# Substitutions in a minibinder directed at a cupin domain

The target was a cupin type-2 domain-containing protein from Alphaproteobacteria.

Target sequence: MPKLDLAAIPQTNATGYPAPFDAPVQGRWYRRLAPAAGMTQLKASHVVLKPGAWSSQRHWHRDIDELLVMVSGEAVLVDDAGEQVIHPGDIIAWPAGVENGHHLQNRSDEDCVFVVAAAGDYESDGGEYPDIDMVFDPDGYARKDGTRYETDRIP

Starting binder sequence: DWEEELRAMGLTEEEIEEVFYRMEMYYSNLGGSKWSPKQKHLLMLRVAEEVLEDRRQGRRFHRR

The predicted pose of the binder on its target:
């Protein structure tokens, strides 16, 4: 049945971010839509941001396009141009290779919900987090001097 | 070999498939989220424990 049953898709707030960069995303609850649907050529997530939560650390991708549709509630888009409020029905697109670090913050007192889809070369992709001493590449996270973040734990 | 490790923990082949399915559902690509090899292995072990606990509680899993 092509209409997805969200209640049947596992929801989690998991992140691979090393401490302390994982703290702002603890209120980010998502369902991975693509694997649930057997889709392999794009990634997609249904995301609930609790009040105060961030969608991610502010970042950009070298090799991945991203497209986001705000479904309900509101969030603040933060990027190099500043801040703007995103309302239901708004659509945001981030082309691969554009070095405009971005993320959403839920600064309201209610949940917000969006769907984000992404496609591109995940095997070679990397990117940067402008606000913190971190980059990512196919092997994980590193400091900007190239030394790796390591952890023996998961959140 | 992770599959052999899971078999040694007492999981059936069907349960091993469930572990890898749940791991895929837990992976996040949101905001460049990556998982180190050590984190992936720890996640596998945690998910395996969850699957074994589901078995002890009489819970079934179905994806199709």
């Amino acid at each position: 049945m092509p209409k997805l049953d969200l209640a049947a898709i596992p929801q989690t707030n998991a992140t691979g971010y090393p401490a302390p960069f994982d703290a702002p995303v603890q209120g980010r609850w998502y369902r991975r839509l693509a694997p649930a649907a057997g889709m392999t050529q794009l990634k997609a997530s249904h995301v609930v941001l609790k009040p105060g939560a961030w969608s991610s650390q502010r970042h950009w991708h070298r090799d991945i396009d991203e497209l986001l549709v705000m479904v309900s509630g509101e969030a603040v888009l933060v990027d190099d141009a500043g801040e703007q409020v995103i309302h239901p029905g708004d659509i945001i697109a981030w082309p691969a290779g554009v070095e405009n670090g971005h993320h959403l913050q839920n600064r309201s007192d209610e949940d917000c919900v969006f769907v984000v889809a992404a496609a591109g070369d995940y095997e070679s992709d990397g990117g940067e987090y402008p606000d913190i001493d971190m980059v990512f590449d196919p092997d994980g996270y590193a400091r900007k001097d190239g030394t790796r973040y390591e952890t023996d734990r998961i959140p | 070999d992770w599959e052999e490790e899971l078999r040694a923990m007492g999981l059936t082949e069907e349960e091993i498939e469930e572990v890898f399915y749940r791991m895929e559902m837990y992976y996040s690509n949101l905001g460049g989220s990556k998982w180190s090899p050590k984190q992936k292995h720890l996640l596998m072990l945690r998910v395996a424990e969850e699957v074994l606990e589901d078995r002890r509680q009489g819970r079934r899993f179905h994806r199709r």

However plausible, the structures and binding effects described here were computed, not measured.

## 1. N29Q+R46N

Introduced into the starting design, N29Q+R46N severely impaired predicted binding. Binder loop residue Asn29 had rested against target Lys43, while Arg46, in the third helix, had packed on target Ile154 and hydrogen-bonded to the Pro155 backbone. The mutant could not be placed reliably, so neither substitution could be singled out.

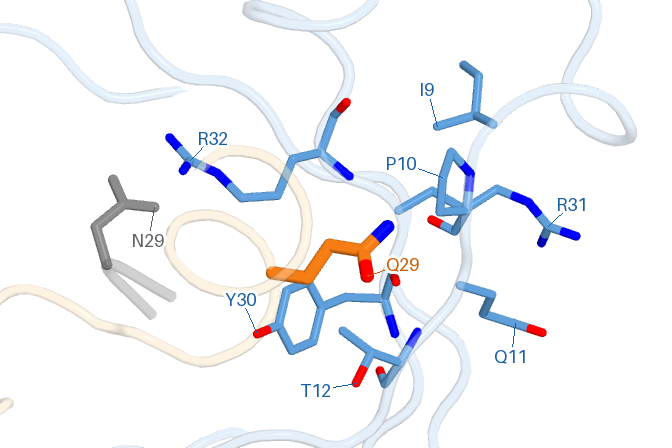
N29Q overlaid on the parent pose near target Tyr30, Arg31 and Arg32, with the old side chain gray, the new one orange and target residues blue. Each close-up shows one of several predicted models, with close polar atoms joined by dashes; the text counts only contacts that most of the models share.

## 2. G32H+K38G

The predicted outcome for G32H+K38G, relative to the parent sequence, was a loss. The binder's Gly32 backbone had hydrogen-bonded to target Tyr129 and Tyr141, whereas Lys38 only grazed the target. No dependable pose emerged. Histidine may have crowded the loop, or glycine may have loosened the third helix.

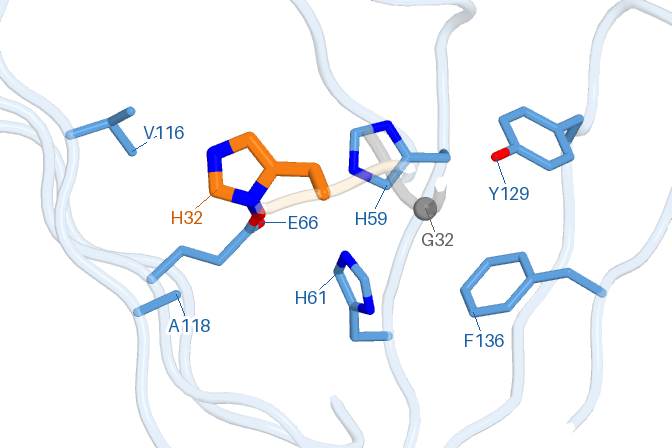
G32H with target His59, His61, Tyr129 and Phe136.

## 3. E24L+L30V

All told, E24L+L30V was predicted to bind more weakly. Binder Glu24, in the second helix, had formed a salt bridge with target Arg32, and binder Leu30 had packed against target Arg28, Tyr30 and Val47. The mutant's placement was uncertain, but leucine cannot pair with a charge, and valine has less reach.

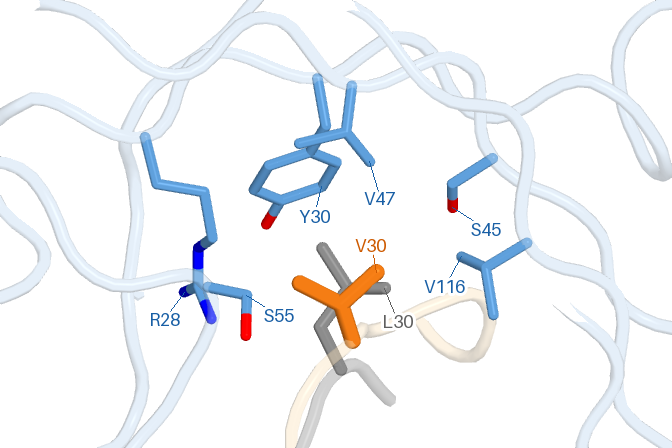
L30V with target Arg28, Tyr30 and Val47.

## 4. K34R+K38R

Swapped into the parent sequence, K34R+K38R left predicted binding essentially unchanged and was not retained. Binder Arg34 kept the lysine's contacts with target Phe136, Gly140 and Tyr141, adding a salt bridge to Asp125 and a hydrogen bond to the Asp137 backbone. Binder Arg38 packed on target Asp152. The extra contacts brought no net benefit.

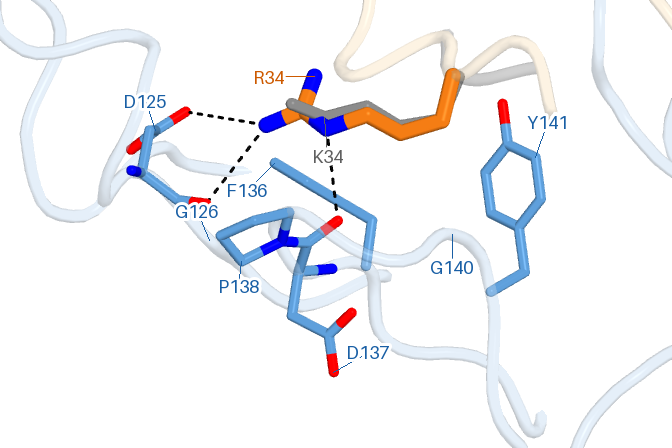
K34R with target Asp125, Phe136, Asp137 and Tyr141.

## 5. M25I+G31Q

For M25I+G31Q, the computed result was a loss of binding. Binder Met25 had lain against target Pro10, Pro35 and Ala36, and the backbone of binder Gly31 had hydrogen-bonded to target Tyr17 and Tyr129. With no trustworthy pose, poorer helix packing and a crowded loop both remained possible causes.

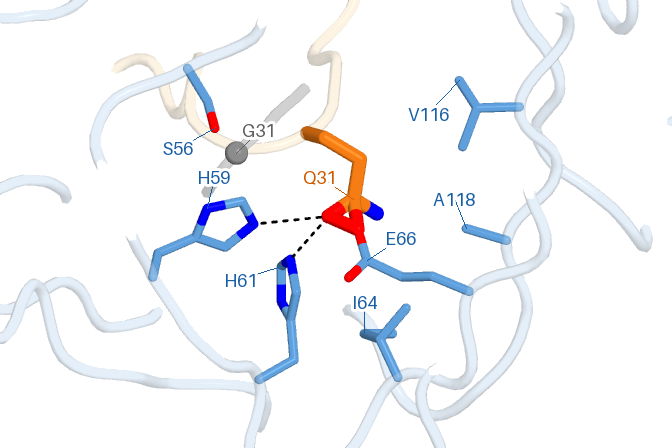
G31Q with target Ser56, His59, His61 and Glu66.

## 6. K34R+W35Y

The K34R+W35Y mutant was predicted to bind more strongly and became the parent sequence. Binder Arg34 again paired with target Asp125. Binder Trp35 had packed on target Ala14, Thr15, Gly16 and Ile154; the smaller tyrosine kept the last two and added Pro155. Since K34R had been neutral alongside K38R, Tyr35 plausibly contributed, although it was never tested alone.

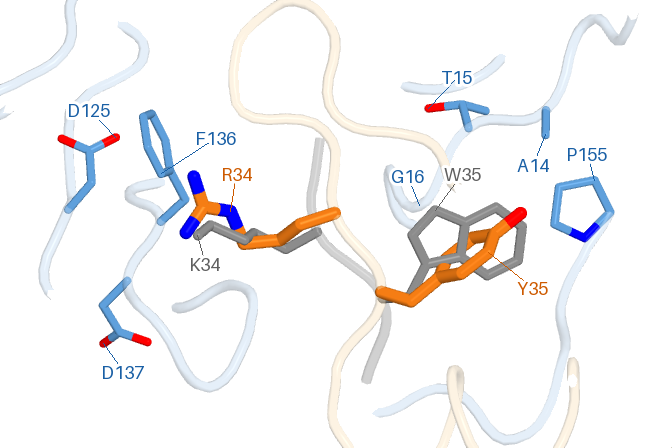
K34R+W35Y with target Gly16, Asp125, Phe136 and Pro155.

## 7. Y27F+S33Q

Placed in the new parent sequence, Y27F+S33Q impaired predicted binding. The backbone hydrogen bond from binder position 27 moved from target Tyr30 to Arg32, while binder Gln33 largely preserved the serine's contacts with target Thr15, Gly16 and Tyr17. The cost may have arisen nearby, where binder Glu24 lost its salt bridge and Ser28 its bond to the target's Ala14 backbone.

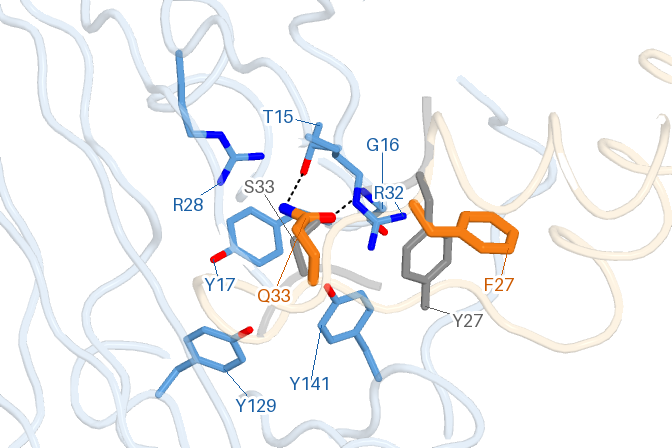
Y27F+S33Q with target Thr15, Gly16, Tyr17 and Arg32.

## 8. G32S+Y35N

Against the parent sequence, G32S+Y35N gave a large predicted loss, and no reliable pose was found. The mutant added a side chain at binder Gly32, whose backbone had bonded to two target tyrosines, and removed the ring that had covered target Ile154 and Pro155. Small, polar asparagine is probably ill suited to that nonpolar patch.

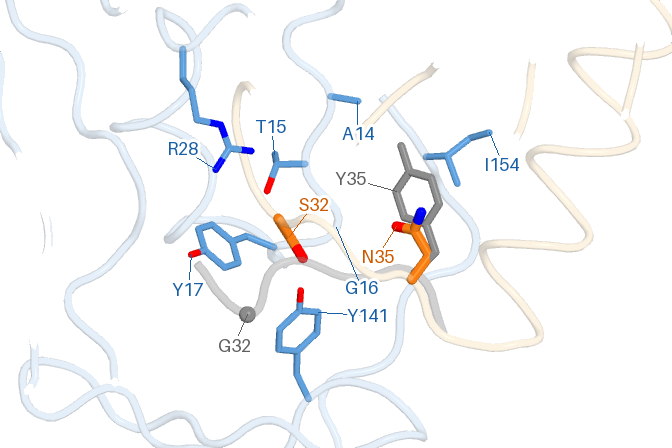
G32S+Y35N overlaid on the parent pose near target Gly16, Tyr17, Tyr141 and Ile154.

## 9. N29S+G32A

Overall, N29S+G32A was expected to bind far more weakly, and its position on the target was unresolved. Binder Asn29 had made only glancing contact in the parent, directing suspicion toward Gly32. Histidine, serine and alanine there had all accompanied losses, suggesting a need for glycine's small size or backbone freedom, though each came with another substitution.

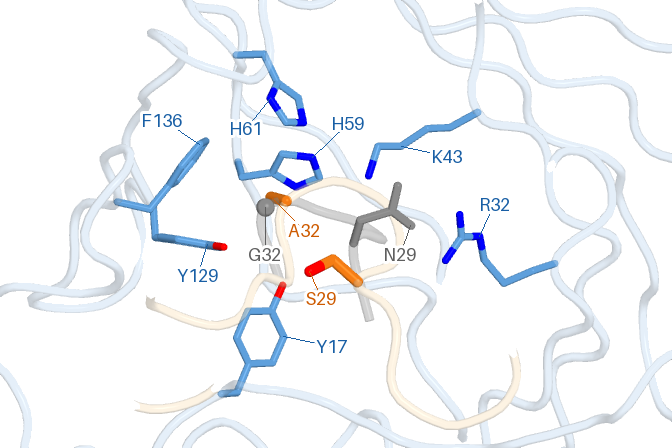
N29S+G32A with target Tyr17, Lys43, Tyr129 and Phe136.

## 10. M25A+R34N

Introducing M25A+R34N sharply reduced predicted binding and left no credible pose. Alanine removed most of the binder side chain that had packed on target Pro10, Pro35 and Ala36. Asparagine at binder position 34 lacked the charge to pair with target Asp125 and offered less surface to Phe136. Either change could have been responsible.

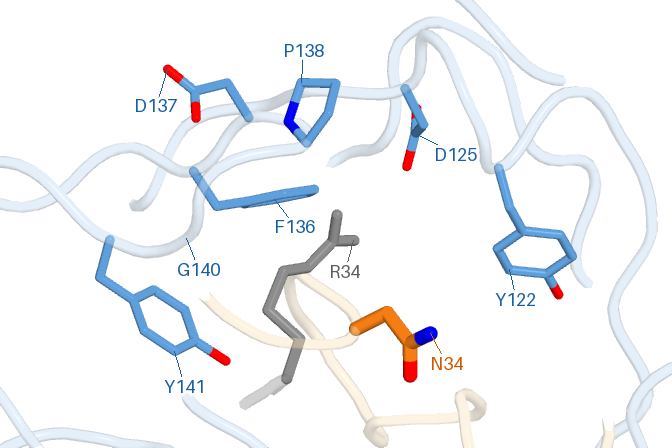
R34N with target Asp125, Phe136 and Tyr141.

## 11. S36R+Q39T

The modelled outcome for S36R+Q39T was a heavy loss. Binder Ser36 had merely brushed target Asp139 and Gly140, but Gln39, in the third helix, had packed on target Thr151 and Ile154 and hydrogen-bonded to the Arg153 backbone. Threonine may have been too short for this role, although the mutant yielded no firm pose to confirm it.

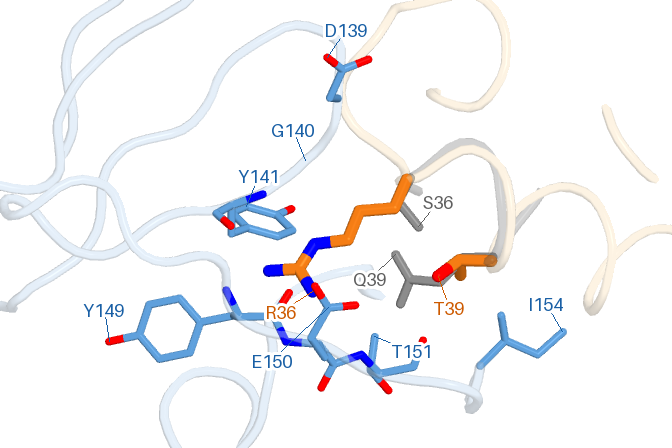
S36R+Q39T overlaid on the parent pose near target Asp139, Gly140, Thr151 and Ile154.

## 12. S28A+G31Q

On balance, S28A+G31Q was predicted to bind more weakly. Binder Ala28 lacked the hydroxyl that had bonded to the target's Ala14 backbone. Binder Gln31 reached target Ser56 and His59 and bonded through its backbone to Arg28, but gave up the glycine's bonds to Tyr17 and Tyr129. The binder shifted, perhaps to accommodate the new side chain, and its Glu24 lost both polar links to target Arg32.

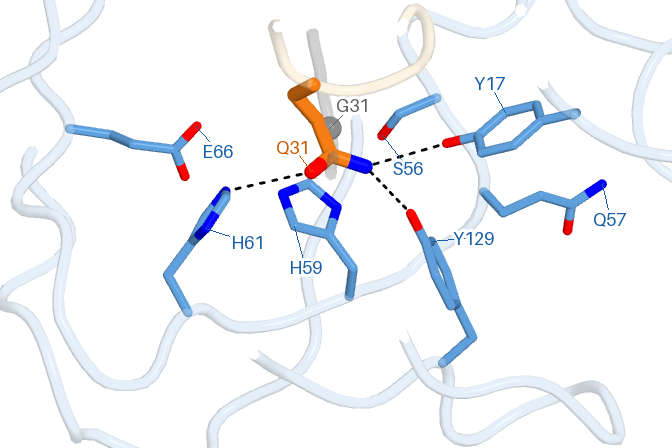
G31Q with target Tyr17, Ser56, His59 and Tyr129.

## 13. Y27Q+H62L

Swapped into the parent sequence, Y27Q+H62L boosted predicted binding and was carried forward. Binder Gln27 made a backbone hydrogen bond to target Arg32, and Ser28 took over the bond to target Tyr30. Near the binder's C-terminus, Leu62 packed on target Pro10, where histidine had made no lasting contact. Phe27 had formed the same Arg32 bond in a losing mutant, so that bond alone was an unlikely explanation.

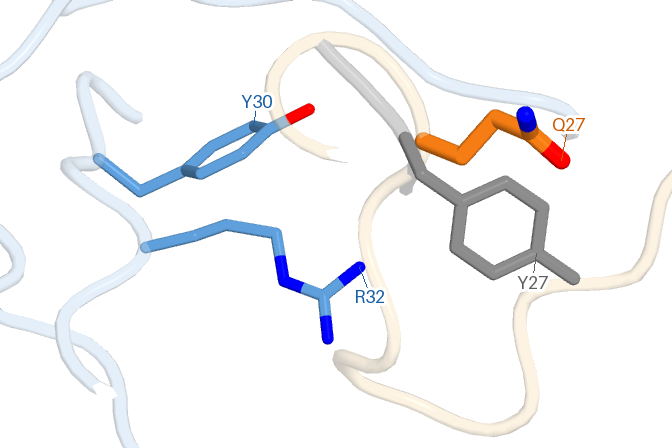
Y27Q with target Tyr30 and Arg32.

## 14. M25R+L43Y

Compared with the updated parent sequence, M25R+L43Y produced a large predicted loss. Binder Met25 had touched target Pro10, Arg32, Pro35 and Ala36; arginine retained only Pro35, and the pose shifted. Binder Tyr43 packed on target Ile154 as leucine had. A positive charge on a largely nonpolar patch beside target Arg32 was a plausible liability.

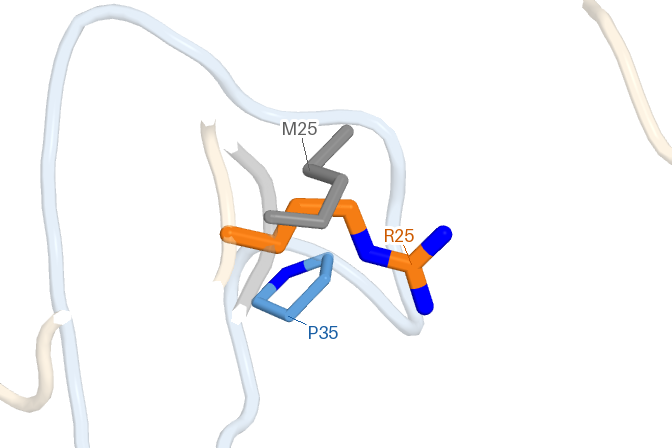
M25R with target Pro35, the parent binder overlaid on the mutant's pose.

## 15. G31K+L42Y

The G31K+L42Y mutant was predicted to bind much more weakly. Binder Lys31 formed a salt bridge with target Glu66 and a hydrogen bond with His61, but the glycine's backbone bonds disappeared and the binder moved. Binder Tyr42 kept the leucine's contact with target Ile154 but not Asp152. As with glutamine, new contacts at position 31 apparently failed to compensate for those lost.

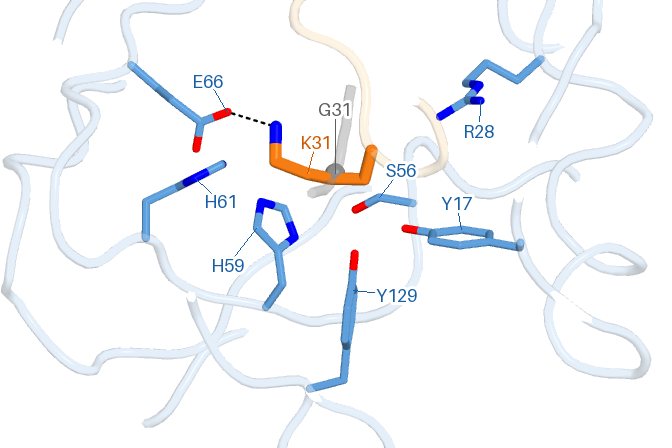
G31K with target Tyr17, His61, Glu66 and Tyr129.

## 16. E24W+M25R

Added to the parent sequence, E24W+M25R impaired predicted binding. The pose shifted, with binder Trp24 settling against target Thr40 and Lys43, away from the glutamate's partners Arg32 and Pro35. Binder Arg25 packed on and hydrogen-bonded to target Pro35 but again lost the methionine's broader packing, which may have contributed.

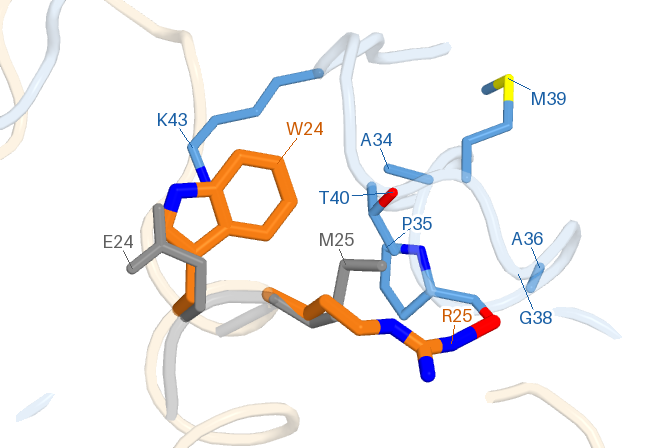
E24W+M25R with target Pro35, Thr40 and Lys43, the parent binder overlaid on the mutant's pose.

## 17. Q27Y+R46F

For Q27Y+R46F, the predicted outcome was a steep loss. The restored binder Tyr27 scarcely met the target and lacked the glutamine's backbone bond to Arg32. Binder Phe46 still packed on target Ile154 but could not reproduce the arginine's hydrogen bond to the Pro155 backbone. Both missing bonds may have mattered.

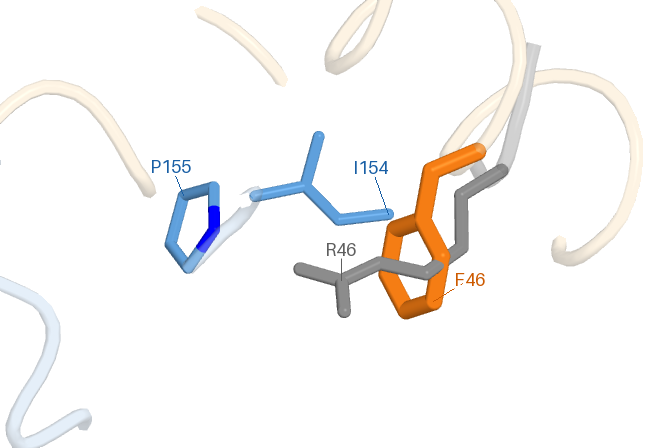
R46F with target Ile154 and Pro155.

## 18. Y21L+M23R

All told, Y21L+M23R was predicted to bind more strongly and was retained. Binder Tyr21 had packed on target Pro10, whereas Leu21 met Thr40; position 23 made no persistent contact before or after. The second helix shifted, bringing binder Glu24 and Met25 against target Lys43. Because E24W+M25R had moved similarly and lost, the contacts did not fully explain the gain.

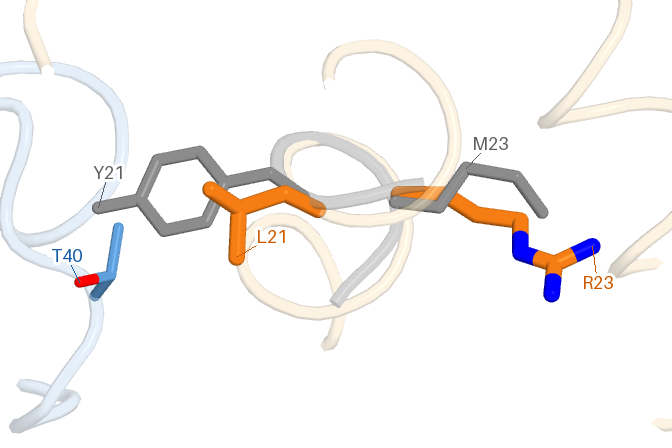
Y21L+M23R with target Thr40, the parent binder overlaid on the mutant's pose.

## What the predictions favored

The best design carried Y21L+M23R+Y27Q+K34R+W35Y+H62L. It had a confidently modelled interface and was predicted to bind far more strongly than the starting design.

Final binder sequence: DWEEELRAMGLTEEEIEEVFLRREMYQSNLGGSRYSPKQKHLLMLRVAEEVLEDRRQGRRFLRR

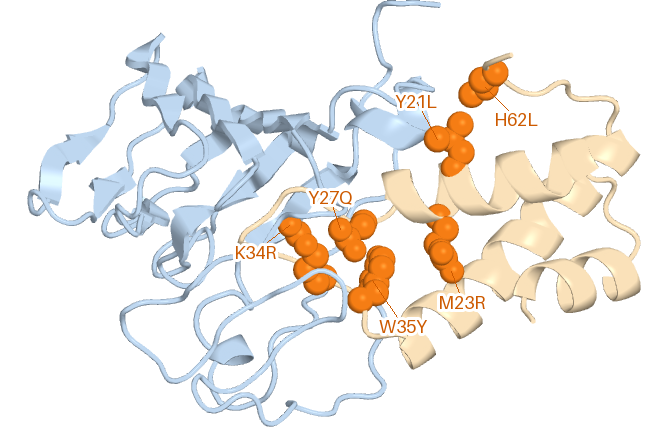
The final complex, with the target pale blue, the binder pale orange and side chains differing from the start as orange spheres.

Because substitutions came in pairs, preferences at single positions remained inferences. The predictions favored a central binder loop with Asn29 hydrogen-bonding to target Ser45 and Val116, Leu30 packing on target Tyr30 and Val47, and glycine at positions 31 and 32. They also favored a long cationic side chain at 34, facing target Asp125 and Phe136, and tyrosine at 35, over target Ile154 and Pro155.

On one flank, nonpolar binder Leu21 and Met25 covered target Thr40, and Leu62 met Gly38. The backbones of binder Glu24 and Gln27 bonded to target Lys43, and that of Tyr26 to Arg32. On the other flank, binder Gln39 and Leu42 held target Ile154, while Lys40 paired with target Asp139.

The predictions disfavored adding side chains at binder positions 31 and 32, replacing Met25, and shortening residues 30, 34 or 39. They likewise disfavored asparagine at 35 and replacing Arg46, although that arginine was not among the final contacts. Extra contacts, even salt bridges, did not by themselves signal stronger predicted binding.